Student: How does a binder grip a largely helical surface where leucines and isoleucines lie among histidines and charged side chains? That is the problem posed by this site on the HVO-0163 N-terminal HTH domain-containing protein from Nitrososphaerota.

The target sequence, possibly a single domain, is: MDRVTQIISVIEKNPGIKFREIMRETGMKNGVLGYYADKLERDGAVKIDRSPGQTRFYPPGIADDDISLIKNLRQETPRQILASLLHHKTLSFSELVLKTQKSPATVSLYLAQIARDNLIESKLVDFKKRYHVKDVEKLQKIIDKYHPGLIERSADHLADTFSSL

The starting design, a 75-residue minibinder, is: SEDTPEDAEIRRQLIERLEERKKEMSPSEREVADKIIEKTKKKEISIEQVRRIKEDVKEAPPSLLYLMYVDIASN

Here is the predicted structure of the unmutated complex.
């Protein structure tokens, strides 16, 4: 399989994949991958989101709101928040802390991120703020299509145990 | 740190339910379920977390169980 086909295939299976993850999946070194990534972007064969510190690769033509969902789903805490809200329909802040087993500060940080990305809404119910997913159908479709590829891979040193799973 | 007879039964019930649900799961989803089963047997997850997982396993679709619990399986 040539390098272009290999890169496109990895991106299609793993939307939102990071540069170093592609290097691990393909065995390509930094300079080689950088050359092909730039070429593919110019040719319109991949879409690159160059957010600071988090360059991510997507199939061409992906909608902006799909990108927002995917990049949140590739992060552990936002993924757990979104999946819990999808399953339970609505949850309060304290219920999200219990479901995720993260600190209240961590949940607050990522809940604000998800809200800024316009992926959730809140409503007052019995004087308590409860959260829900804004577009349930779209989130479910993204999960159904991509979910095995939504898990970010750690560096080889930190991922040794996980790779044997 | 030590199970009561009730806690041991709840662990057994989660394991039994996950084994049954595995029949409808993809290979990736089964890997996560297997890791949860193993950690439940080894008491590497708390009884409170076992109860929470047991409730979700009742009705959540396999893809959602995967996303909710893949991080626990990876620890």

Tutor: It has to cover nonpolar patches while accommodating the polar groups beside them. Every structure and change in binding here is computed, not measured.

Student: Binder Glu31, in helix 2, has no stable contact with the target. With p.Glu31Arg, would you predict a stronger or weaker binder?

Tutor: Neither; comparable to before. Arginine finds no lasting partner either, which probably explains why reversing the charge matters little. The starting design stays.

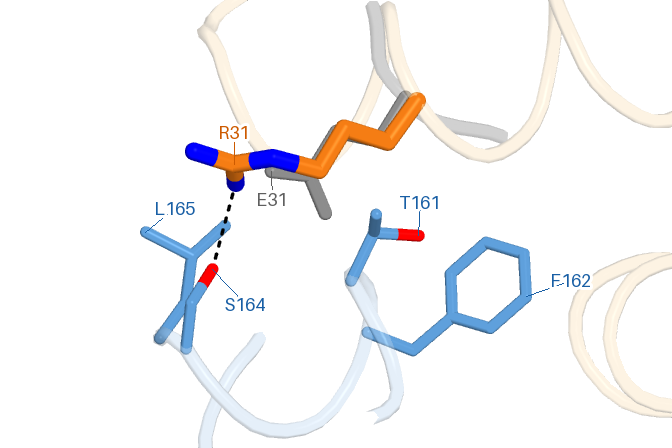
Binder p.Glu31Arg is shown with the old side chain gray, the new one orange, and target Thr161, Phe162, Ser164 and Leu165 blue. Dashes in these pictures mark polar contacts in a single prediction; only those that persist from model to model count as bonds in the text.

Student: Binder Glu29, also in helix 2, hydrogen-bonds to target His147. Tell me what p.Glu29Ile does to predicted affinity.

Tutor: Lowers it, so Glu29 stays. Isoleucine rests against that histidine, while binder Leu67 loses contact with it. A hydrocarbon seems a poor replacement for the carboxylate beside this polar ring.

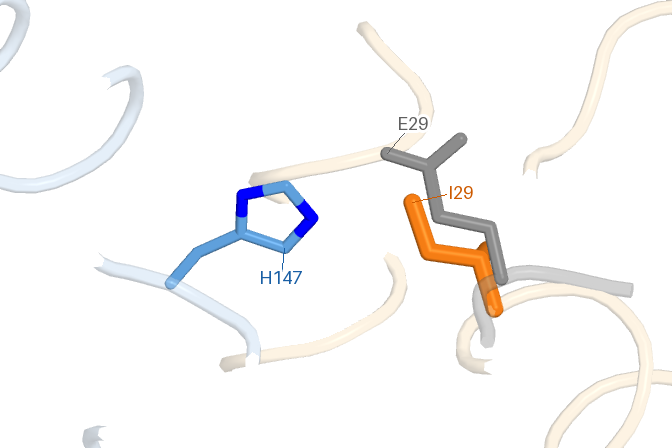
Binder p.Glu29Ile is shown with target His147.

Student: In binder helix 4, Ser63 touches target His147, while Asp71 forms a salt bridge with target Arg79 and a hydrogen bond with target Gln80. Changing both along with Glu31, will p.Glu31Tyr + p.Ser63Asp + p.Asp71Glu let the binder engage more strongly?

Tutor: No, far less strongly in the prediction, and the candidate is dropped. It has no reliable bound arrangement, so contacts cannot tell us which substitution is responsible.

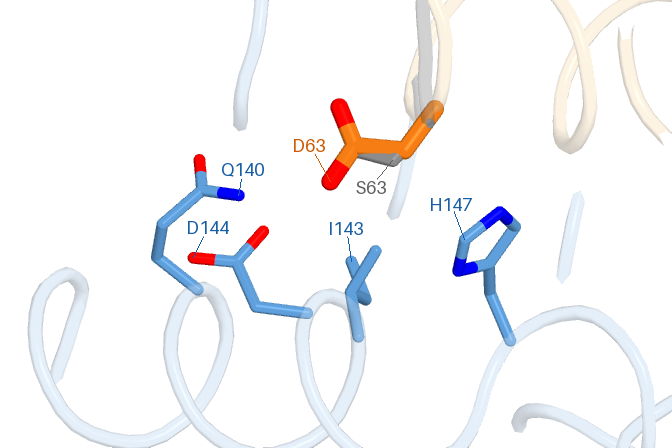
Binder p.Ser63Asp is overlaid on the earlier pose, with target Gln140, Ile143, Asp144 and His147.

Student: Binder Ala73, in helix 4, grazes target Leu165. Can you tell me whether p.Ala73Thr improves or worsens modelled binding?

Tutor: Neither; it looks neutral, and Ala73 stays. Threonine makes no persistent contact, suggesting a peripheral position.

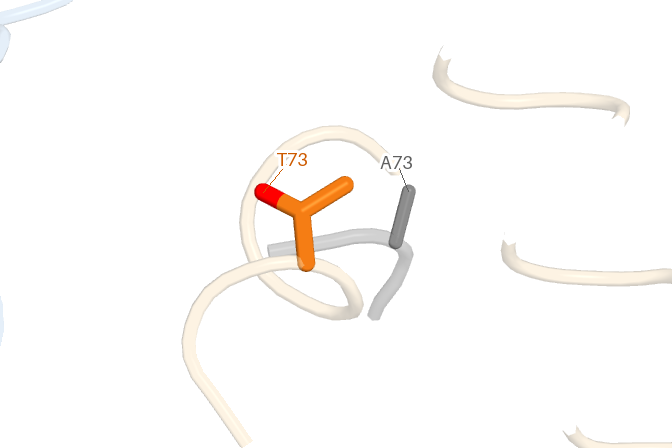
Binder p.Ala73Thr is shown with no target residue near enough to draw.

Student: Binder Glu59, in helix 3, only brushes target His87. Relative to the best design so far, would p.Glu59Thr be expected to raise or lower binding?

Tutor: Raise it, most likely, and Thr59 is carried forward. It too only brushes the histidine in this candidate, so contacts don't explain the gain. Shedding a long, charged side chain may help.

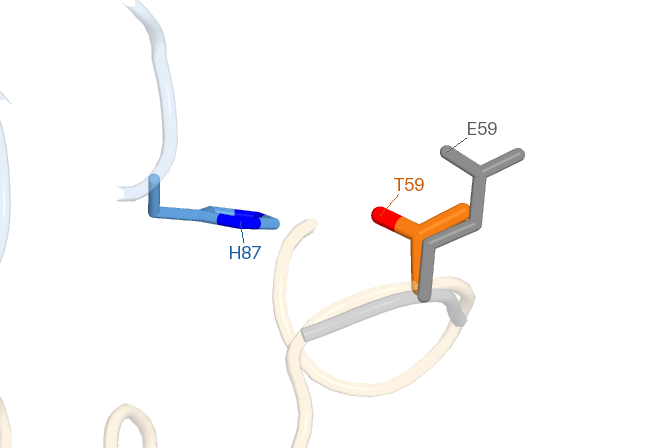
Binder p.Glu59Thr is shown with target His87.

Student: Binder Asp56, in helix 3, hydrogen-bonds to target His88 and pairs with target Lys99. Binder Leu67, in helix 4, lies against target Arg79, Ile143 and His147, a turn from binder Asp71 and its salt bridge. Would you predict p.Asp56Ser + p.Leu67Trp + p.Asp71Gln to give a stronger or weaker binder?

Tutor: Much weaker, so it is set aside. No trustworthy pose emerges. Losing charge pairs or crowding the interface with tryptophan could contribute, but this candidate cannot separate those effects.

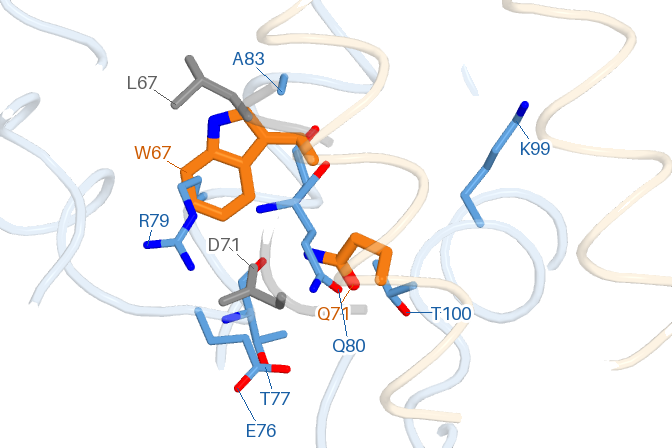
Binder p.Leu67Trp + p.Asp71Gln is overlaid on the earlier pose, with target residues including Glu76, Arg79, Gln80 and Ala83.

Student: Binder Ala60, in the loop between helices 3 and 4, sits against target His87. What does p.Ala60Leu do to computed affinity?

Tutor: Lowers it sharply, so Ala60 stays. Leucine still meets the histidine, and binder Arg52 and the Leu67 backbone gain contacts. However, the hydrogen bonds from binder Asp56 to target His88 and binder Asp71 to target Gln80 disappear. The extra bulk may shift how the whole binder sits.

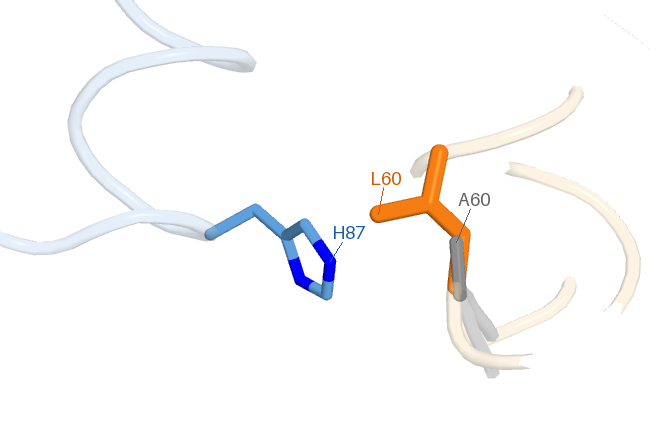
Binder p.Ala60Leu is shown with target His87.

Student: Back at binder Glu29, the hydrogen-bond partner of target His147, will p.Glu29Ser let the binder engage more strongly?

Tutor: No, less strongly by prediction, and Glu29 is retained. Serine scarcely reaches the histidine, although binder Ser63 gains a hydrogen bond to target Asp144. Serine probably lacks both the reach and the charge that suit position 29.

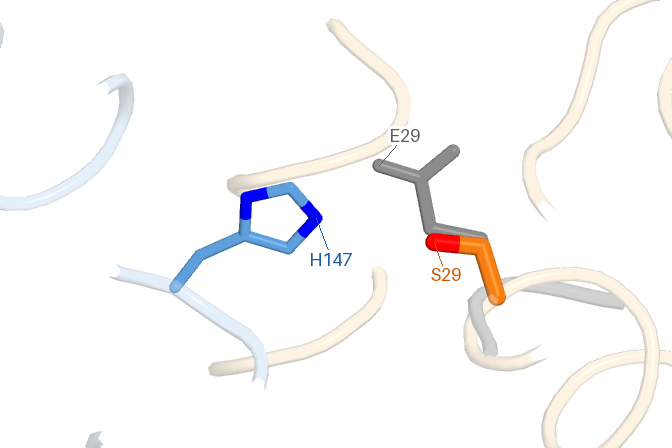
Binder p.Glu29Ser is shown with target His147.

Student: Binder Arg52, in helix 3, leans on target Leu98. Does p.Arg52Ile improve or worsen predicted binding?

Tutor: Improves it greatly, and Ile52 joins Thr59 in the best design so far. Isoleucine contacts target Leu98, Lys99 and Gln101, and the backbone of binder Leu67 gains a hydrogen bond to target Arg79. A branched hydrocarbon plausibly fits the nonpolar parts of that patch while removing a positive charge near the lysine.

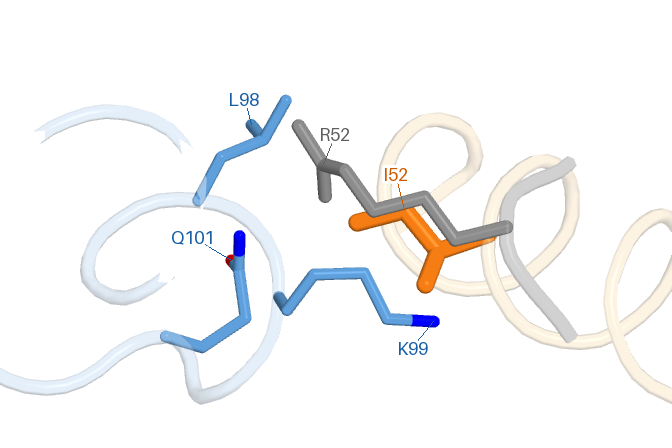
Binder p.Arg52Ile is shown with target Leu98, Lys99 and Gln101.

Student: Binder Arg17 in helix 1 and Ser74 in helix 4 lack stable target contacts, while the binder's loop residue Pro61 skims target His87. Would p.Arg17Ala + p.Pro61Ile + p.Ser74Asn be expected to raise or lower binding?

Tutor: Raise it, most likely, and all three are kept. Binder Ala17 has no regular partner, Ile61 grazes target Gln140, and Asn74 grazes target Ile151. Binder Met68 gains contact with target His87, while a few contacts elsewhere vanish, including that backbone hydrogen bond. This offers no clear explanation, and no single substitution can take the credit.

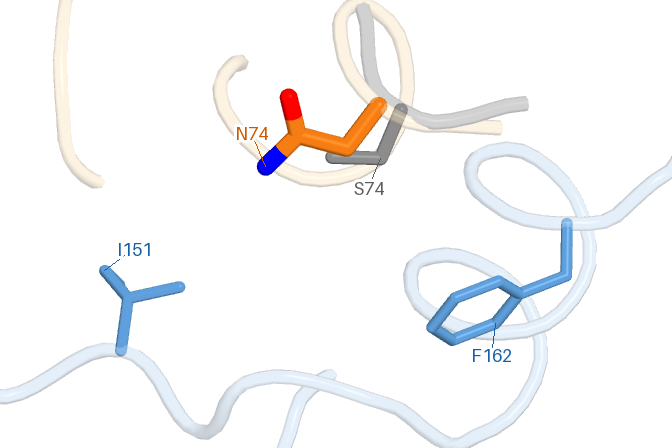
Binder p.Ser74Asn is shown with target Ile151 and Phe162.

Student: Binder Glu29 still hydrogen-bonds to target His147. If p.Glu29Tyr were made, would you expect a stronger or weaker binder?

Tutor: Much weaker, so it is not adopted. Tyrosine both lies against the histidine and hydrogen-bonds to it, but binder Asp71 loses its bond to target Gln80. A hydrogen bond alone appears insufficient at position 29; the three replacements together suggest that glutamate's charge and shape matter.

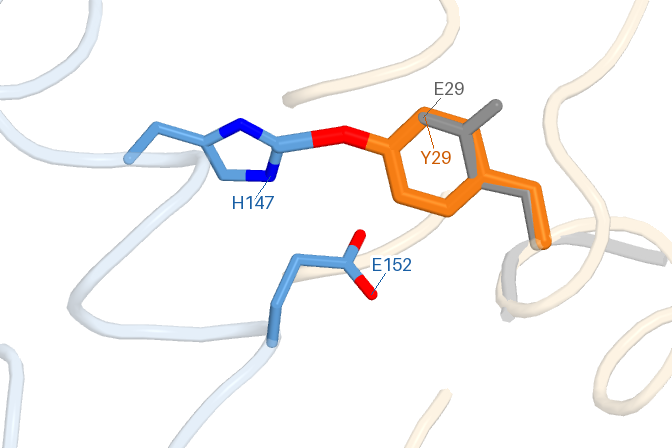
Binder p.Glu29Tyr is shown with target His147 and Glu152, with the old binder overlaid on the new pose.

Student: Binder Asp71 bonds with target Arg79 and Gln80, but also lies against the similarly charged target Glu76. Tell me what p.Asp71Gln alone does to predicted affinity.

Tutor: Leaves it about unchanged, so Asp71 stays. Glutamine rests against target Glu76 and Gln80, and the binder's Leu67 backbone bonds to target Arg79. Relief from repulsion may offset the lost salt bridge and side-chain hydrogen bond.

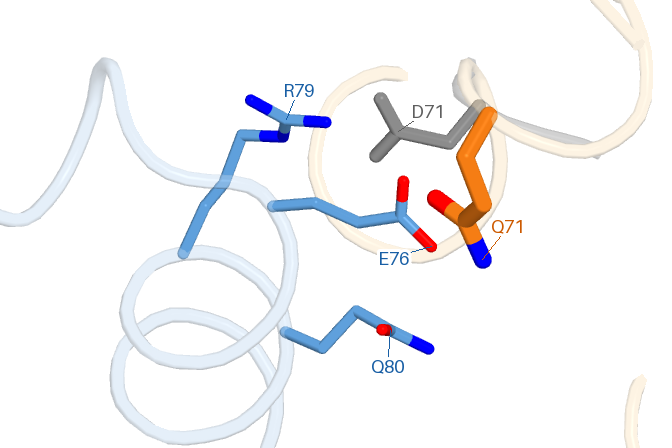
Binder p.Asp71Gln is shown with target Glu76, Arg79 and Gln80.

Student: Binder Leu64, in helix 4, nestles against target Leu86 and His87. Will p.Leu64Tyr let the binder engage more strongly?

Tutor: No, far less strongly as modelled, and Leu64 stays. Tyrosine contacts target Ala83 and His87 but not Leu86. Despite new backbone hydrogen bonds, binder Ile52, Asp56 and Ala60 each lose a contact. The larger, more polar ring probably fits badly and displaces its neighbours.

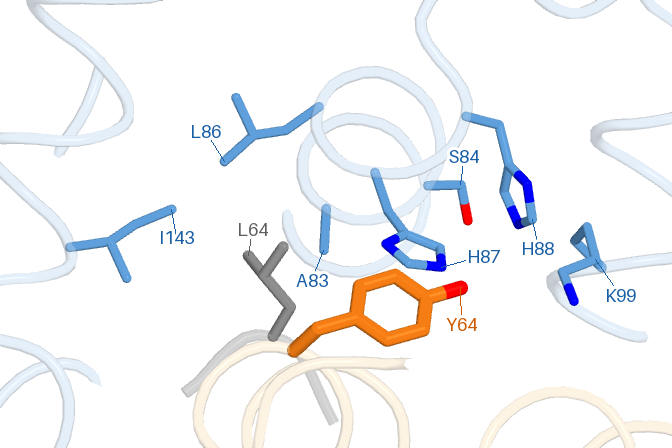
Binder p.Leu64Tyr is shown with target residues including Ala83, Leu86 and His87.

Student: Besides that leucine, binder helix 4 holds Ser63, against target His147, and Ile72, with no lasting target contact. Does p.Ser63Asn + p.Leu64Ile + p.Ile72Glu improve or worsen computed binding?

Tutor: Worsens it, so none is kept. Binder Asn63 hydrogen-bonds to target Gln140 and Asp144 and touches target Ile143 and His147. Binder Ile64 meets target Ala83 and Leu86 but not His87, and binder Glu72 finds no partner. Binder Asp71 also loses its hydrogen bond. The added polar bonds may not repay the altered packing, though the blame cannot be assigned to one substitution.

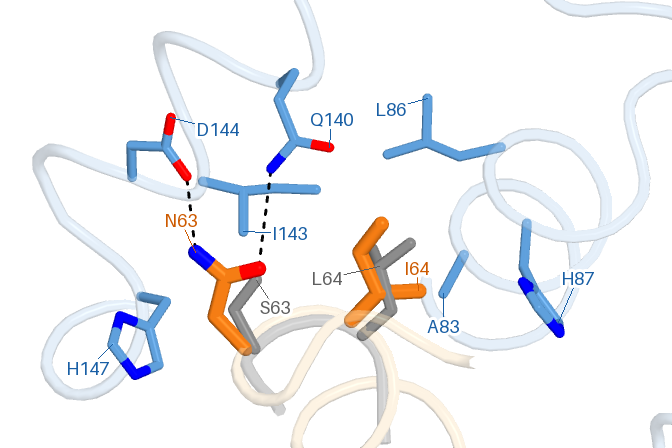
Binder p.Ser63Asn + p.Leu64Ile is shown with target residues including Ala83, Leu86, Gln140 and Asp144.

Student: Consider binder Asp71 again, beside target Glu76, Arg79 and Gln80. Relative to the best design so far, would p.Asp71Lys be expected to raise or lower binding?

Tutor: Lower it, most likely by a lot, so Asp71 remains. Lysine touches target Glu76 without forming a salt bridge, and binder Met68 loses target His87. Since neutral glutamine is tolerated, a positive charge near target Arg79 is a plausible cause.

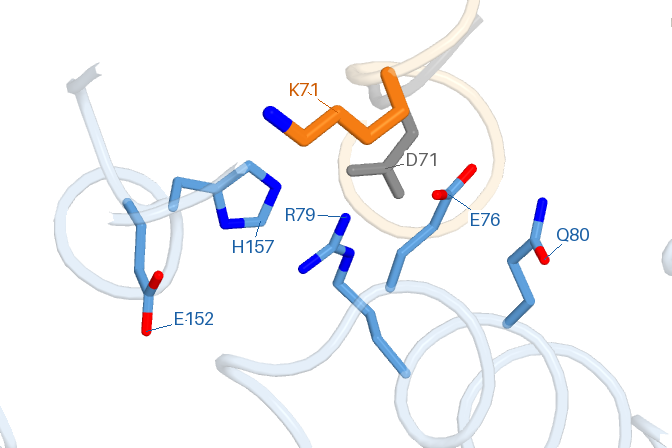
Binder p.Asp71Lys is shown with target residues including Glu76, Arg79 and Gln80.

Student: Binder Ser63 rests against target His147. With p.Ser63Tyr, would you predict a stronger or weaker binder?

Tutor: Weaker, and Ser63 stays. Tyrosine lies against target Ile143 instead, and binder Glu29 loses its hydrogen bond to target His147. A small residue here may leave room for that neighbouring interaction.

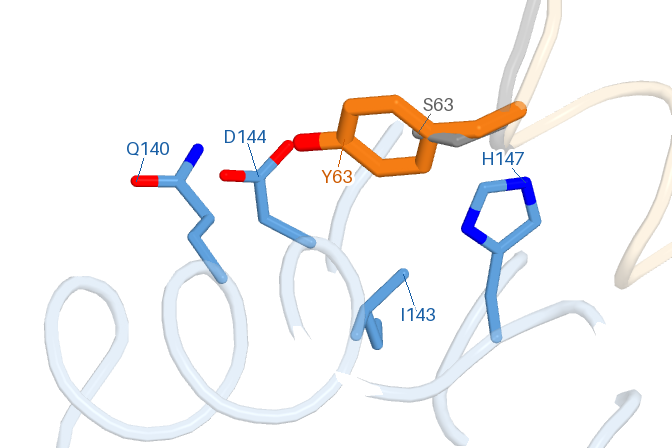
Binder p.Ser63Tyr is shown with target Gln140, Ile143, Asp144 and His147.

Student: In the best design so far, binder Thr59 in helix 3 now hydrogen-bonds to target His87. What does p.Thr59Asn do to predicted affinity?

Tutor: Leaves it essentially unchanged, so Thr59 stays. Asparagine makes only glancing contact with the histidine. That suggests the hydrogen bond matters less than having a compact, neutral residue in place of glutamate.

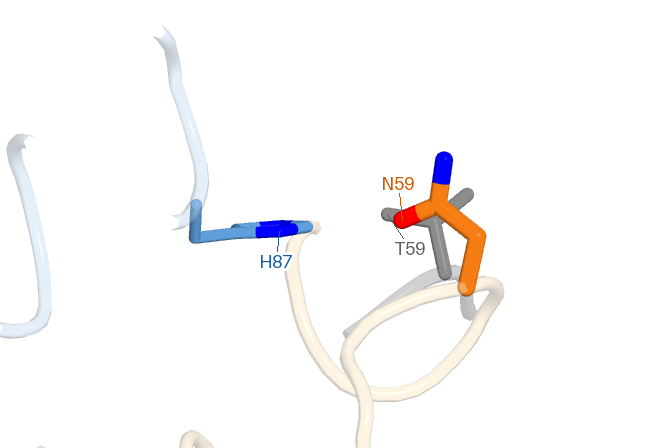
Binder p.Thr59Asn is shown with target His87.

Student: Which design ranks highest overall?

Tutor: The one carrying p.Arg17Ala + p.Arg52Ile + p.Glu59Thr + p.Pro61Ile + p.Ser74Asn. Its predicted binding is far better than the starting design's, and its interface is modelled with confidence.

Its sequence is: SEDTPEDAEIRRQLIEALEERKKEMSPSEREVADKIIEKTKKKEISIEQVRIIKEDVKTAIPSLLYLMYVDIANN

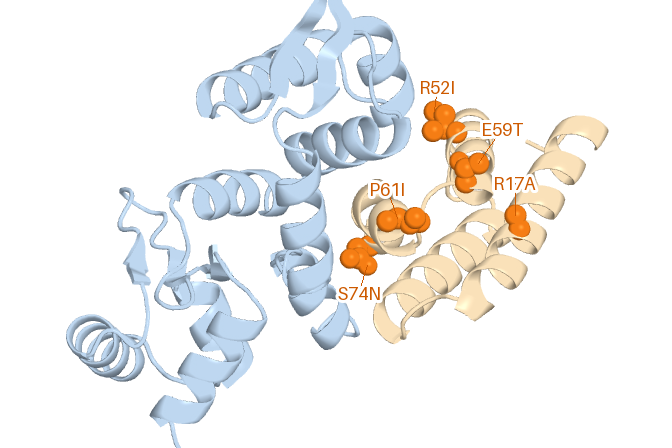
The whole final complex is shown with the target pale blue, the binder pale orange, and side chains that differ from the start as orange spheres.

Student: So what does this target want from a binder?

Tutor: The predictions favor a nonpolar face on binder helix 4. Its Leu64 and Met68 cover the area around target His87, while its Tyr66, Leu67 and Val70 together cover target Ile143, His147 and Ile151. Of those binder positions, only 64 is varied alone. In binder helix 3, the predictions favor a branched hydrophobic residue at 52 and a compact, neutral one at 59.

Polar contacts surround this packing. Glutamate is preferred at binder position 29, facing target His147, and either aspartate or glutamine suits binder position 71. Binder Asp56 and Tyr69 both bond to target Lys99, although their individual worth is untested.

The predictions also favor keeping binder Ala60 and Ser63 small, and avoiding tyrosine at 29 or 64 and lysine at 71. At this site, a larger side chain can make contacts of its own while costing others across the interface.